# Mutations at the interface of a minibinder and a bacterial nucleotidyltransferase

An isoleucine in a loop of the target, a bacterial nucleotidyltransferase, marked the site where both a loop and a helix of a 76-residue minibinder came to rest. All structures and binding effects described here were predicted by computation, and none was measured in a laboratory.

Target sequence: MFLLRITEALKKKKIDYALVGGYALSLHGAVRGTIDVDIVIRSSKKDYVALEKALLAFGLAPKLPVDAQQIFDFREEYIKNKNLVAWSFYNPKNPIELLDIIITHDLQKMKTEKIHFQNHEVKVASISELISMKKKSGRTQDKEDIKALESIRRKK

Starting binder sequence: MSEEEKAEKRLERLMQIMIEFPFDILDPEIIELLEAFEKYGEGEVSAREVLKVVKKIKKSEKFKKNNPELYKELKK

This is the structural model for those sequences.
């Protein structure tokens, strides 16, 4: 399972991450899946460069011809001028294996929790953090996701 | 076009469908299909072998109930 293969690879390389997006919703108990794995890492050049090295070694390729230094150094310009939200990678051998690094958020400013899944431990953004991220987008699907997350939070 | 080339083309279309349409990513039948895709990408199984997994899943009433949008696209 790509989710577990990639999260275990990041842990082995000591790259701090948290799952966000559709997998994070599913792991919290929301009935909604997307195929892509979305993560946030620390907003530091060192972490972006280390992540790129690990992803290339894992066998992923970038979707855009932009390296870690360019993404990190020009993050604000990419977000502002191109509405770029994610730095994206894919597996050329299996194109449904998709990884997005969400560049608009910083792991150091996020509340996270650990979730056990299939004998693995994965780090996931908190329910409150996921709600905050989705309120900024305003898409119809995000409103439904917010309702699902709020329902799950009430039961805890 | 060979039978294997036809199967590869069908599998490519299925991968695109799975990118575009929601499904229950934690469904055991979805996980089985994703593992078959992984083996295909590693050269361990053929595209036709992956399509046999798809045929098996399409016969599952549980899969149809849990993944109605993906099921609809697979029937096309």
């Amino acid at each position: 399972m790509f989710l577990l293969r990639i999260t275990e690879a990041l842990k082995k390389k000591k790259i701090d991450y948290a799952l966000v997006g559709g997998y994070a919703l599913s792991l919290h108990g929301a009935v909604r899946g997307t195929i892509d794995v979305d993560i946030v890492i620390r907003s530091s050049k060192k972490d972006y460069v280390a992540l790129e090295k690990a992803l290339l070694a894992f066998g992923l390729a970038p979707k855009l011809p932009v390296d870690a230094q360019q993404i990190f150094d020009f993050r604000e310009e990419y977000i502002k001028n191109k509405n770029l939200v994610a730095w994206s990678f894919y597996n050329p051998k299996n194109p449904i294996e998709l990884l997005d690094i969400i560049i608009t958020h910083d792991l150091q400013k996020m509340k996270t929790e650990k979730i056990h899944f299939q004998n693995h431990e994965v780090k996931v953004a908190s329910i409150s953090e996921l709600i905050s991220m989705k309120k900024k987008s305003g898409r119809t699907q995000d409103k439904e996701d917010i309702k699902a997350l709020e329902s799950i939070r009430r039961k805890k | 076009m060979s039978e294997e080339e036809k199967a590869e083309k069908r599998l490519e279309r299925l991968m695109q469908i799975m990118i575009e349409f929601p499904f229950d990513i934690l469904d055991p039948e979805i996980i089985e299909l994703l593992e078959a895709f992984e083996k295909y990408g590693e050269g361990e199984v053929s595209a036709r072998e992956v399509l046999k997994v798809v045929k098996k899943i399409k016969k599952s009433e549980k899969f149809k109930k849990n993944n109605p949008e993906l099921y609809k696209e697979l029937k096309k």

That isoleucine, target Ile35, met binder Phe23 and Ile25 from the loop and Leu34 from helix 2. Binder Met15, Ile19 and Phe37 gathered around target Ile96, and binder Glu38 formed a salt bridge with target Arg5. Each step mutated the best design so far, called the template, and was compared with it.

## Helix 1

In step 1, M15Q+I19K decreased predicted affinity. Both binder positions still touched target Ile96, but Lys19 lacked the contact that Ile19 had made with target Leu98. Polar side chains probably suited this hydrophobic patch poorly, although the two effects were not separated. Gains elsewhere, including a salt bridge from binder Glu42 to target Lys93, did not compensate.

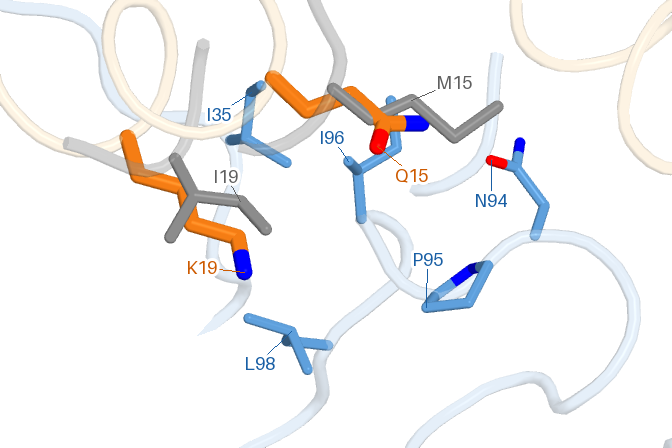
M15Q+I19K near target Ile96 and Leu98, with old side chains in gray, new ones in orange and target residues in blue. The close-ups each come from a single predicted structure, whose polar contacts are dashed; the description keeps to bonds found in a majority of the models.

Step 2, M18Y+I19A, was computed to be strongly unfavorable. Binder Met18 had only grazed target Ile35, whereas Ile19 had rested on target Ile96 and Leu98. The variant could not be placed reliably, leaving both the bulk of tyrosine and the small surface of alanine as possible causes. The starting design remained the template.

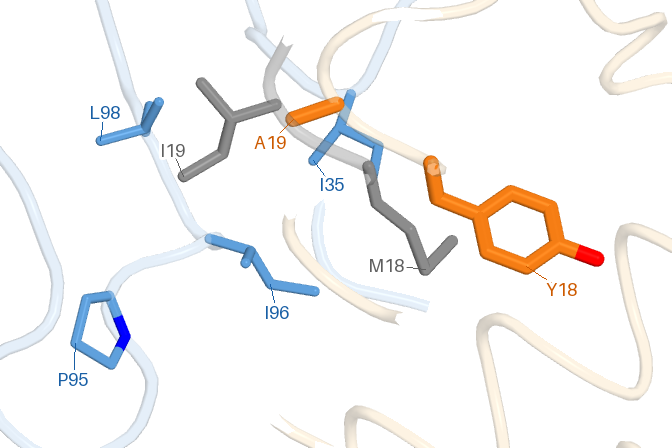
M18Y+I19A beside target Ile35, Ile96 and Leu98.

## The binder loop and helix 2

With I25L in step 3, predicted affinity increased greatly. In the binder loop, Ile25 had contacted target Tyr23 and Ile35; leucine kept both and also reached target Gly22, Gly33 and Thr34. Leucine branches one carbon farther from the backbone, which probably let the same hydrophobic volume settle closer to the glycines. Binder Pro22, Leu26 and Ile31 also gained contacts with target Gly33, Tyr23 and Met1, respectively. This variant became the template.

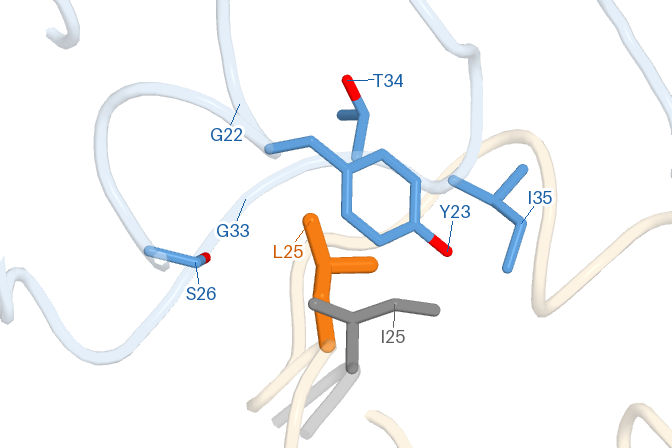
I25L among target Gly22, Tyr23, Gly33, Thr34 and Ile35.

Step 4 introduced F23H+E38P, and predicted binding was sharply reduced. Binder Phe23 had lain against target Ile35 and shared a backbone hydrogen bond with target Gly33, while Glu38 had paired with target Arg5. No dependable complex emerged. Proline removes the charge and tends to disrupt helices, but the more polar histidine may also have contributed.

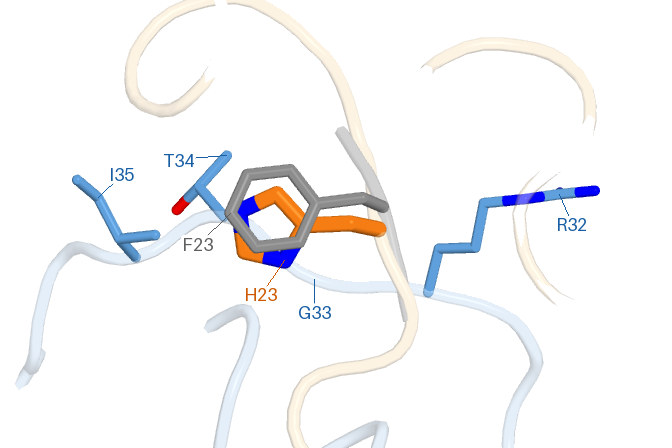
F23H next to target Gly33 and Ile35.

L26I+G41D, in step 5, produced a large decrease in predicted affinity. Binder Leu26 had nestled among target Tyr23, Ser26, Leu27 and Phe117, and Gly41 in helix 2 had scarcely reached target Lys93. The variant's position was uncertain, so altered branching in the loop could not be distinguished from added charge on the helix as the cause.

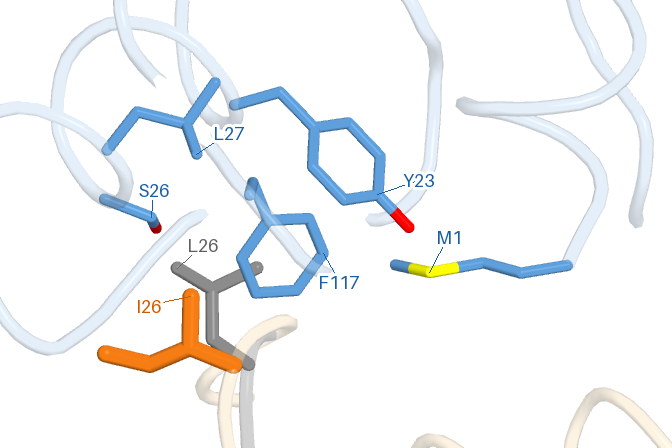
L26I, overlaid on the template's pose, near target Tyr23, Ser26, Leu27 and Phe117.

In step 6, F23I+E35D improved predicted binding. Binder Ile23 kept the backbone hydrogen bond to target Gly33 but gave up the ring's contact with target Ile35. In helix 2, binder Glu35 had only brushed target Met1, whereas the shorter Asp35 hydrogen-bonded to its backbone. Binder Pro22, Leu25 and Asn66 added contacts with target Arg32, Ser26 and Val31, respectively. Neither mutation could be credited alone, and both joined I25L in the template.

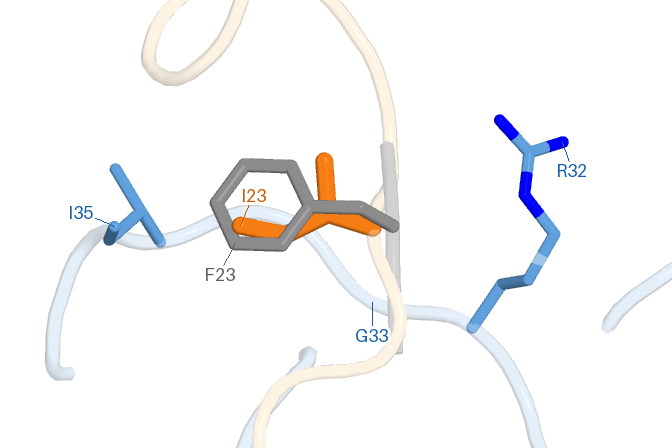
F23I beside target Arg32, Gly33 and Ile35.

Step 7, L26N+I31R, was computed to be highly unfavorable. Binder Leu26 had occupied the patch around target Tyr23 and Phe117, and Ile31 in helix 2 had leaned on target Met1. No reliable arrangement was found, plausibly because polar or charged groups had replaced hydrocarbon facing largely nonpolar partners.

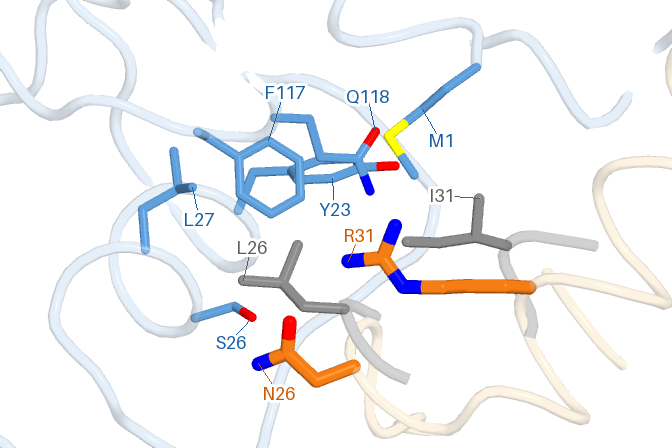
L26N+I31R near target Met1, Tyr23, Leu27 and Phe117.

After E38Q in step 8, predicted binding was essentially unchanged. Binder Gln38 still lay along target Arg5, with a hydrogen bond replacing the salt bridge, and it no longer put a negative charge near target Glu97. Weaker attraction and relieved repulsion may have balanced out. The template kept Glu38.

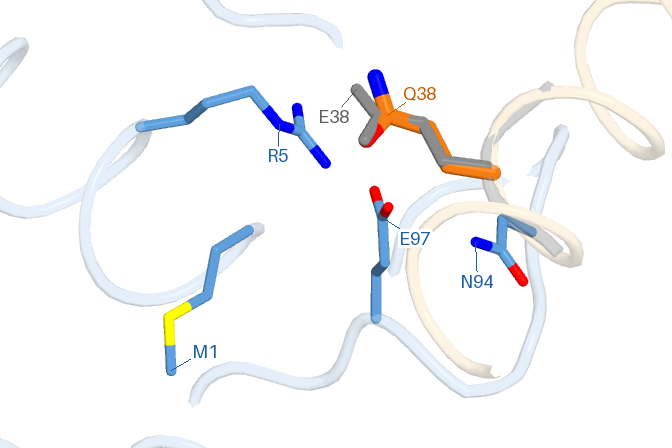
E38Q with target Arg5 and Glu97.

Step 9 combined P22H+E38D, and predicted affinity decreased steeply. In the loop, binder His22 kept proline's backbone hydrogen bond to target Arg32, but its packing shifted from target Arg32 and Gly33 to Gly33 and Thr34. Binder Asp38 retained the Arg5 salt bridge and added a hydrogen bond to the target Met1 backbone. Losses elsewhere may have outweighed the gains: binder Leu26, Glu42 and Asn66 parted from target Tyr23, Lys93 and Val31, respectively.

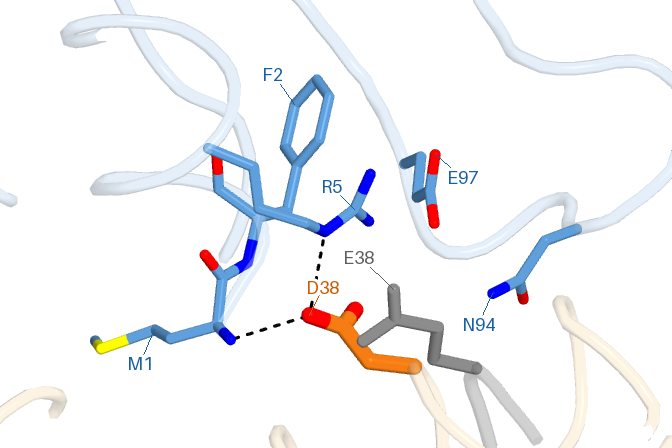
E38D near target Met1, Arg5 and Glu97.

## Helix 1 and the adjoining loop

I19F, in step 10, greatly reduced predicted binding. The binder's new ring preserved the contacts of Ile19 with target Ile96 and Leu98 and extended to target Ile35 and Asp36. However, binder Glu38, Asn66 and Pro68 lost their packing against target Arg5, Val31 and Arg32, respectively. The larger side chain may have gained local contact by displacing the rest of the binder.

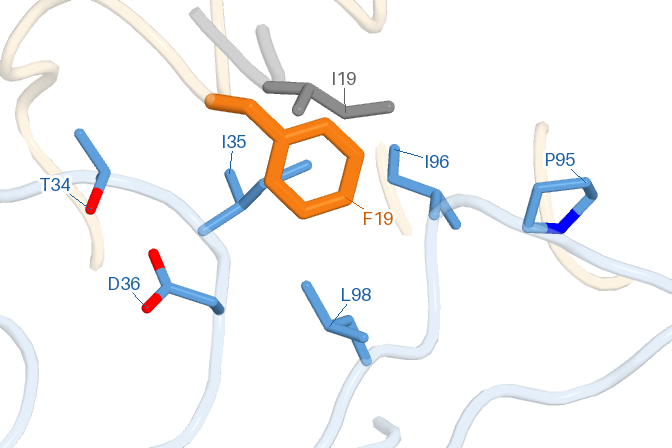
I19F among target Ile35, Asp36, Ile96 and Leu98.

In step 11, P22E was computed to be unfavorable. Binder Glu22 maintained the backbone hydrogen bond to target Arg32 and the contact with Gly33, and formed a new hydrogen bond to target Gln141. Yet neither it nor binder Pro68 lay against Arg32 any longer, and binder Asn66 left target Val31. Proline's rigid ring may have helped position this side of the interface.

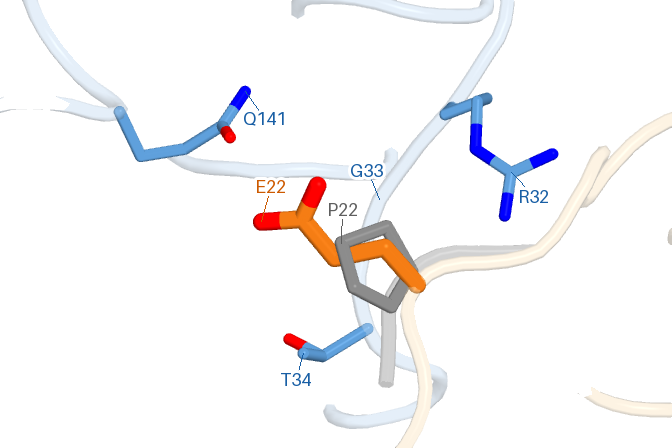
P22E beside target Arg32, Gly33 and Gln141.

Step 12 tested L25F, which caused a large drop in predicted affinity. Binder Phe25 still met target Tyr23, Gly33, Thr34 and Ile35, but lacked leucine's contacts with target Gly22 and Ser26. Nearby, binder Pro22 lost its backbone hydrogen bond to target Arg32, and binder Leu26 drew away from target Tyr23. The ring was probably too bulky for the loop to seat as before.

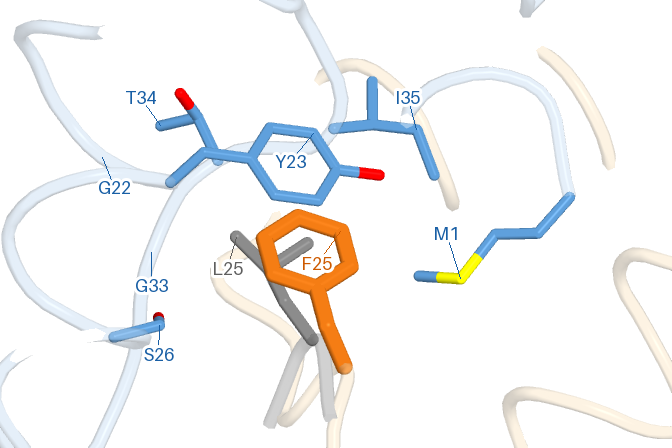
L25F among target Gly22, Tyr23, Ser26 and Ile35.

With I23V+L25I in step 13, predicted binding was much reduced. Binder Val23 preserved the backbone hydrogen bond to target Gly33, while Ile25 lost target Gly22 and Thr34. The links from binder Glu42 to target Lys93 and from binder Asn66 to target Arg32 also disappeared. Given step 3, the return to isoleucine was the likelier cause, though valine was not tested alone.

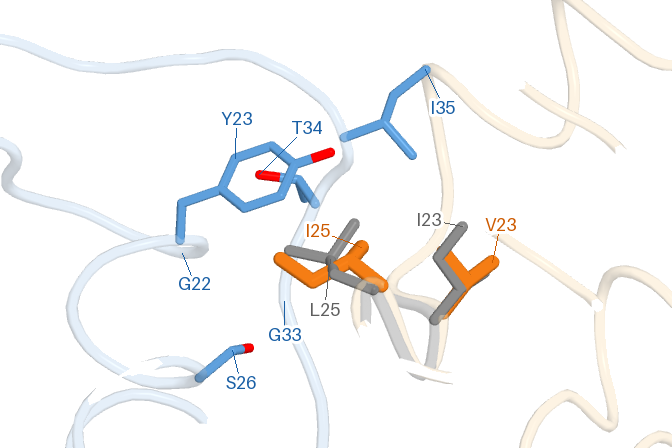
I23V+L25I near target Gly22, Tyr23, Gly33 and Thr34.

Step 14, L26N alone, was computed to be strongly unfavorable. Where binder Leu26 had fitted against target Tyr23, Ser26, Leu27 and Phe117, asparagine made only glancing contact with Ser26 and Phe117. Binder Pro22 and Leu25 lost contacts too. A polar amide apparently could not anchor the loop on this patch, which could also account for step 7.

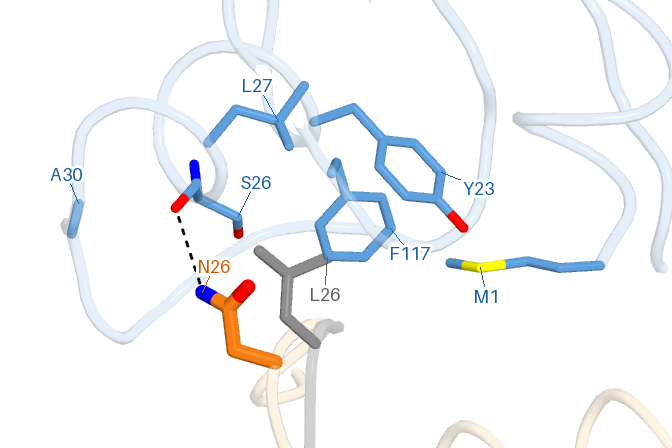
L26N facing target Tyr23, Ser26, Leu27 and Phe117.

## Helices 2, 4 and 5 and the loop

In step 15, P68S left predicted affinity about the same. Binder Pro68, in helix 5, had rested on target Arg32, which serine hardly reached. This contact appeared to contribute little, and the template retained proline.

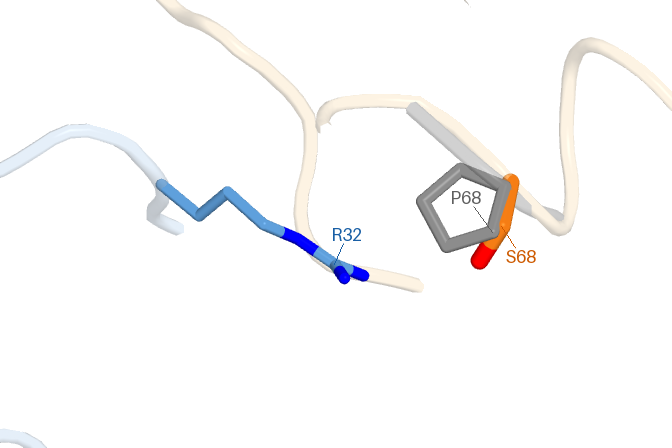
P68S beside target Arg32.

E38D by itself, in step 16, sharply decreased predicted affinity. Binder Asp38 kept the salt bridge to target Arg5 and stayed near the like charge of target Glu97, but no longer lay along the arginine side chain. Binder Ile31 and Glu42 also lost target Met1 and Lys93, respectively. Since glutamine had been tolerated, side-chain length seemed to matter more than charge here, and shortening may have sufficed to explain step 9.

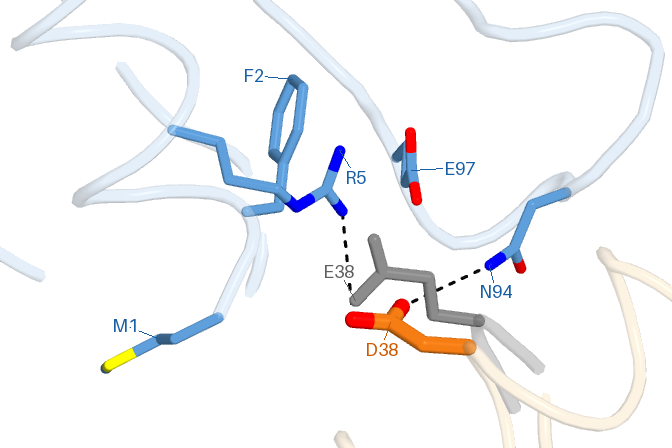
E38D with target Met1, Arg5 and Glu97.

Step 17 paired L26H+E38Y, and predicted binding was greatly reduced. The mutations replaced the binder leucine beside target Tyr23 and Phe117 and the glutamate paired with target Arg5. The complex was too uncertain to assign new contacts. Either ring might have fitted poorly, as both positions had proved sensitive to single mutations.

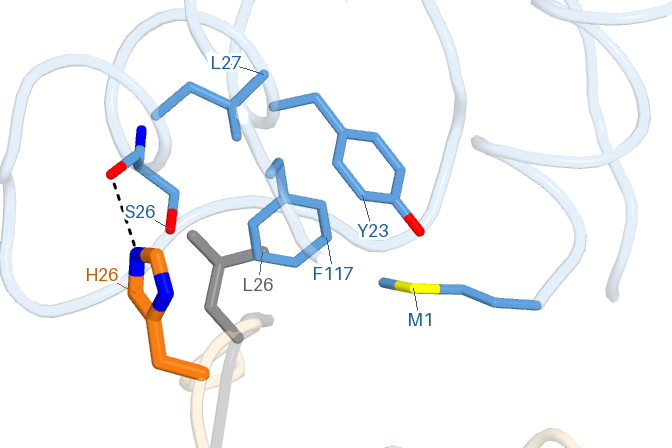
L26H near target Tyr23, Leu27 and Phe117.

In step 18, L34Y+N66L was computed to be very unfavorable. Binder Leu34 had touched target Ile35, while Asn66 in helix 4 had contacted target Val31 and made a backbone hydrogen bond with Arg32. Tyrosine may have crowded the isoleucine, but without a trustworthy structure neither mutation could be singled out.

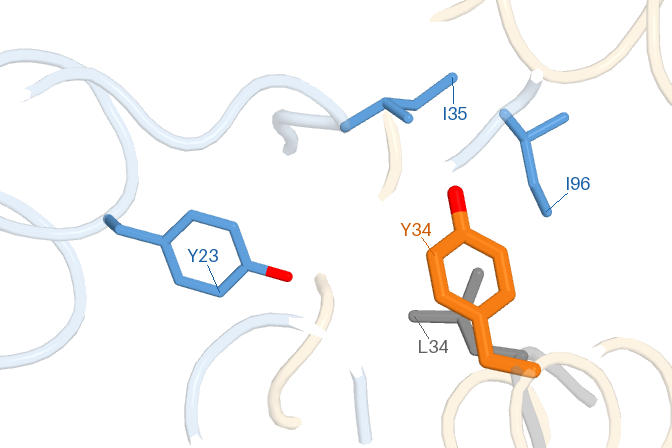
L34Y among target Tyr23, Ile35 and Ile96.

E38D+P68Y, in step 19, brought a large decrease in predicted affinity. Binder Glu38 and Pro68 had lain against target Arg5 and Arg32, respectively, and the variant had no well-defined placement. E38D alone had already been strongly unfavorable, so the result revealed little about tyrosine at position 68.

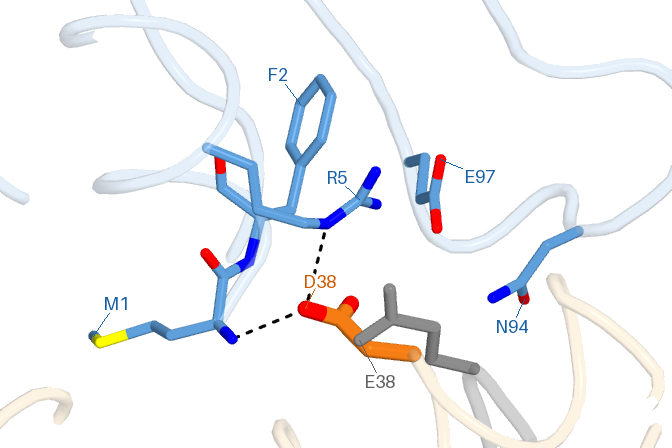
E38D beside target Arg5, Asn94 and Glu97.

## The whole interface

The best design was the template from step 6, carrying F23I+I25L+E35D. Its predicted binding was greatly improved over the starting design, and its interface was modelled with confidence.

Final binder sequence: MSEEEKAEKRLERLMQIMIEFPIDLLDPEIIELLDAFEKYGEGEVSAREVLKVVKKIKKSEKFKKNNPELYKELKK

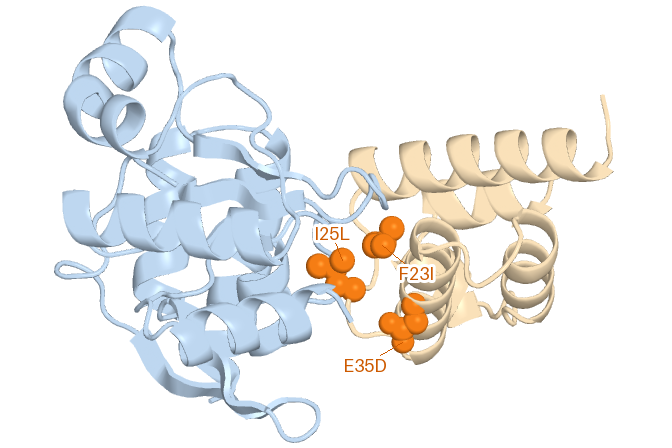
The final complex, with the target in pale blue, the binder in pale orange and the side chains changed by F23I+I25L+E35D as orange spheres.

The predictions favored a closely fitted, aliphatic binder loop. Position 25 called for leucine against target Gly22, Tyr23 and Gly33 to Ile35, with isoleucine and phenylalanine both far poorer. Position 26 favored leucine over a polar side chain beside target Leu27 and Phe117. Binder Pro22 was preferred next to target Arg32, while position 23 bonded to target Gly33 through its backbone and did not require an aromatic ring.

On the helices, the predictions favored a medium-sized hydrophobic residue such as binder Ile19 against target Ile96 and Leu98, and a polar side chain as long as glutamate or glutamine at position 38 against target Arg5. Binder Asp35 was supported only together with Ile23, and position 68 tolerated serine. The changes to avoid were aromatic bulk at binder positions 19 and 25, polarity at 26, shortening at 38, and local gains made at the expense of contacts across the rest of the interface.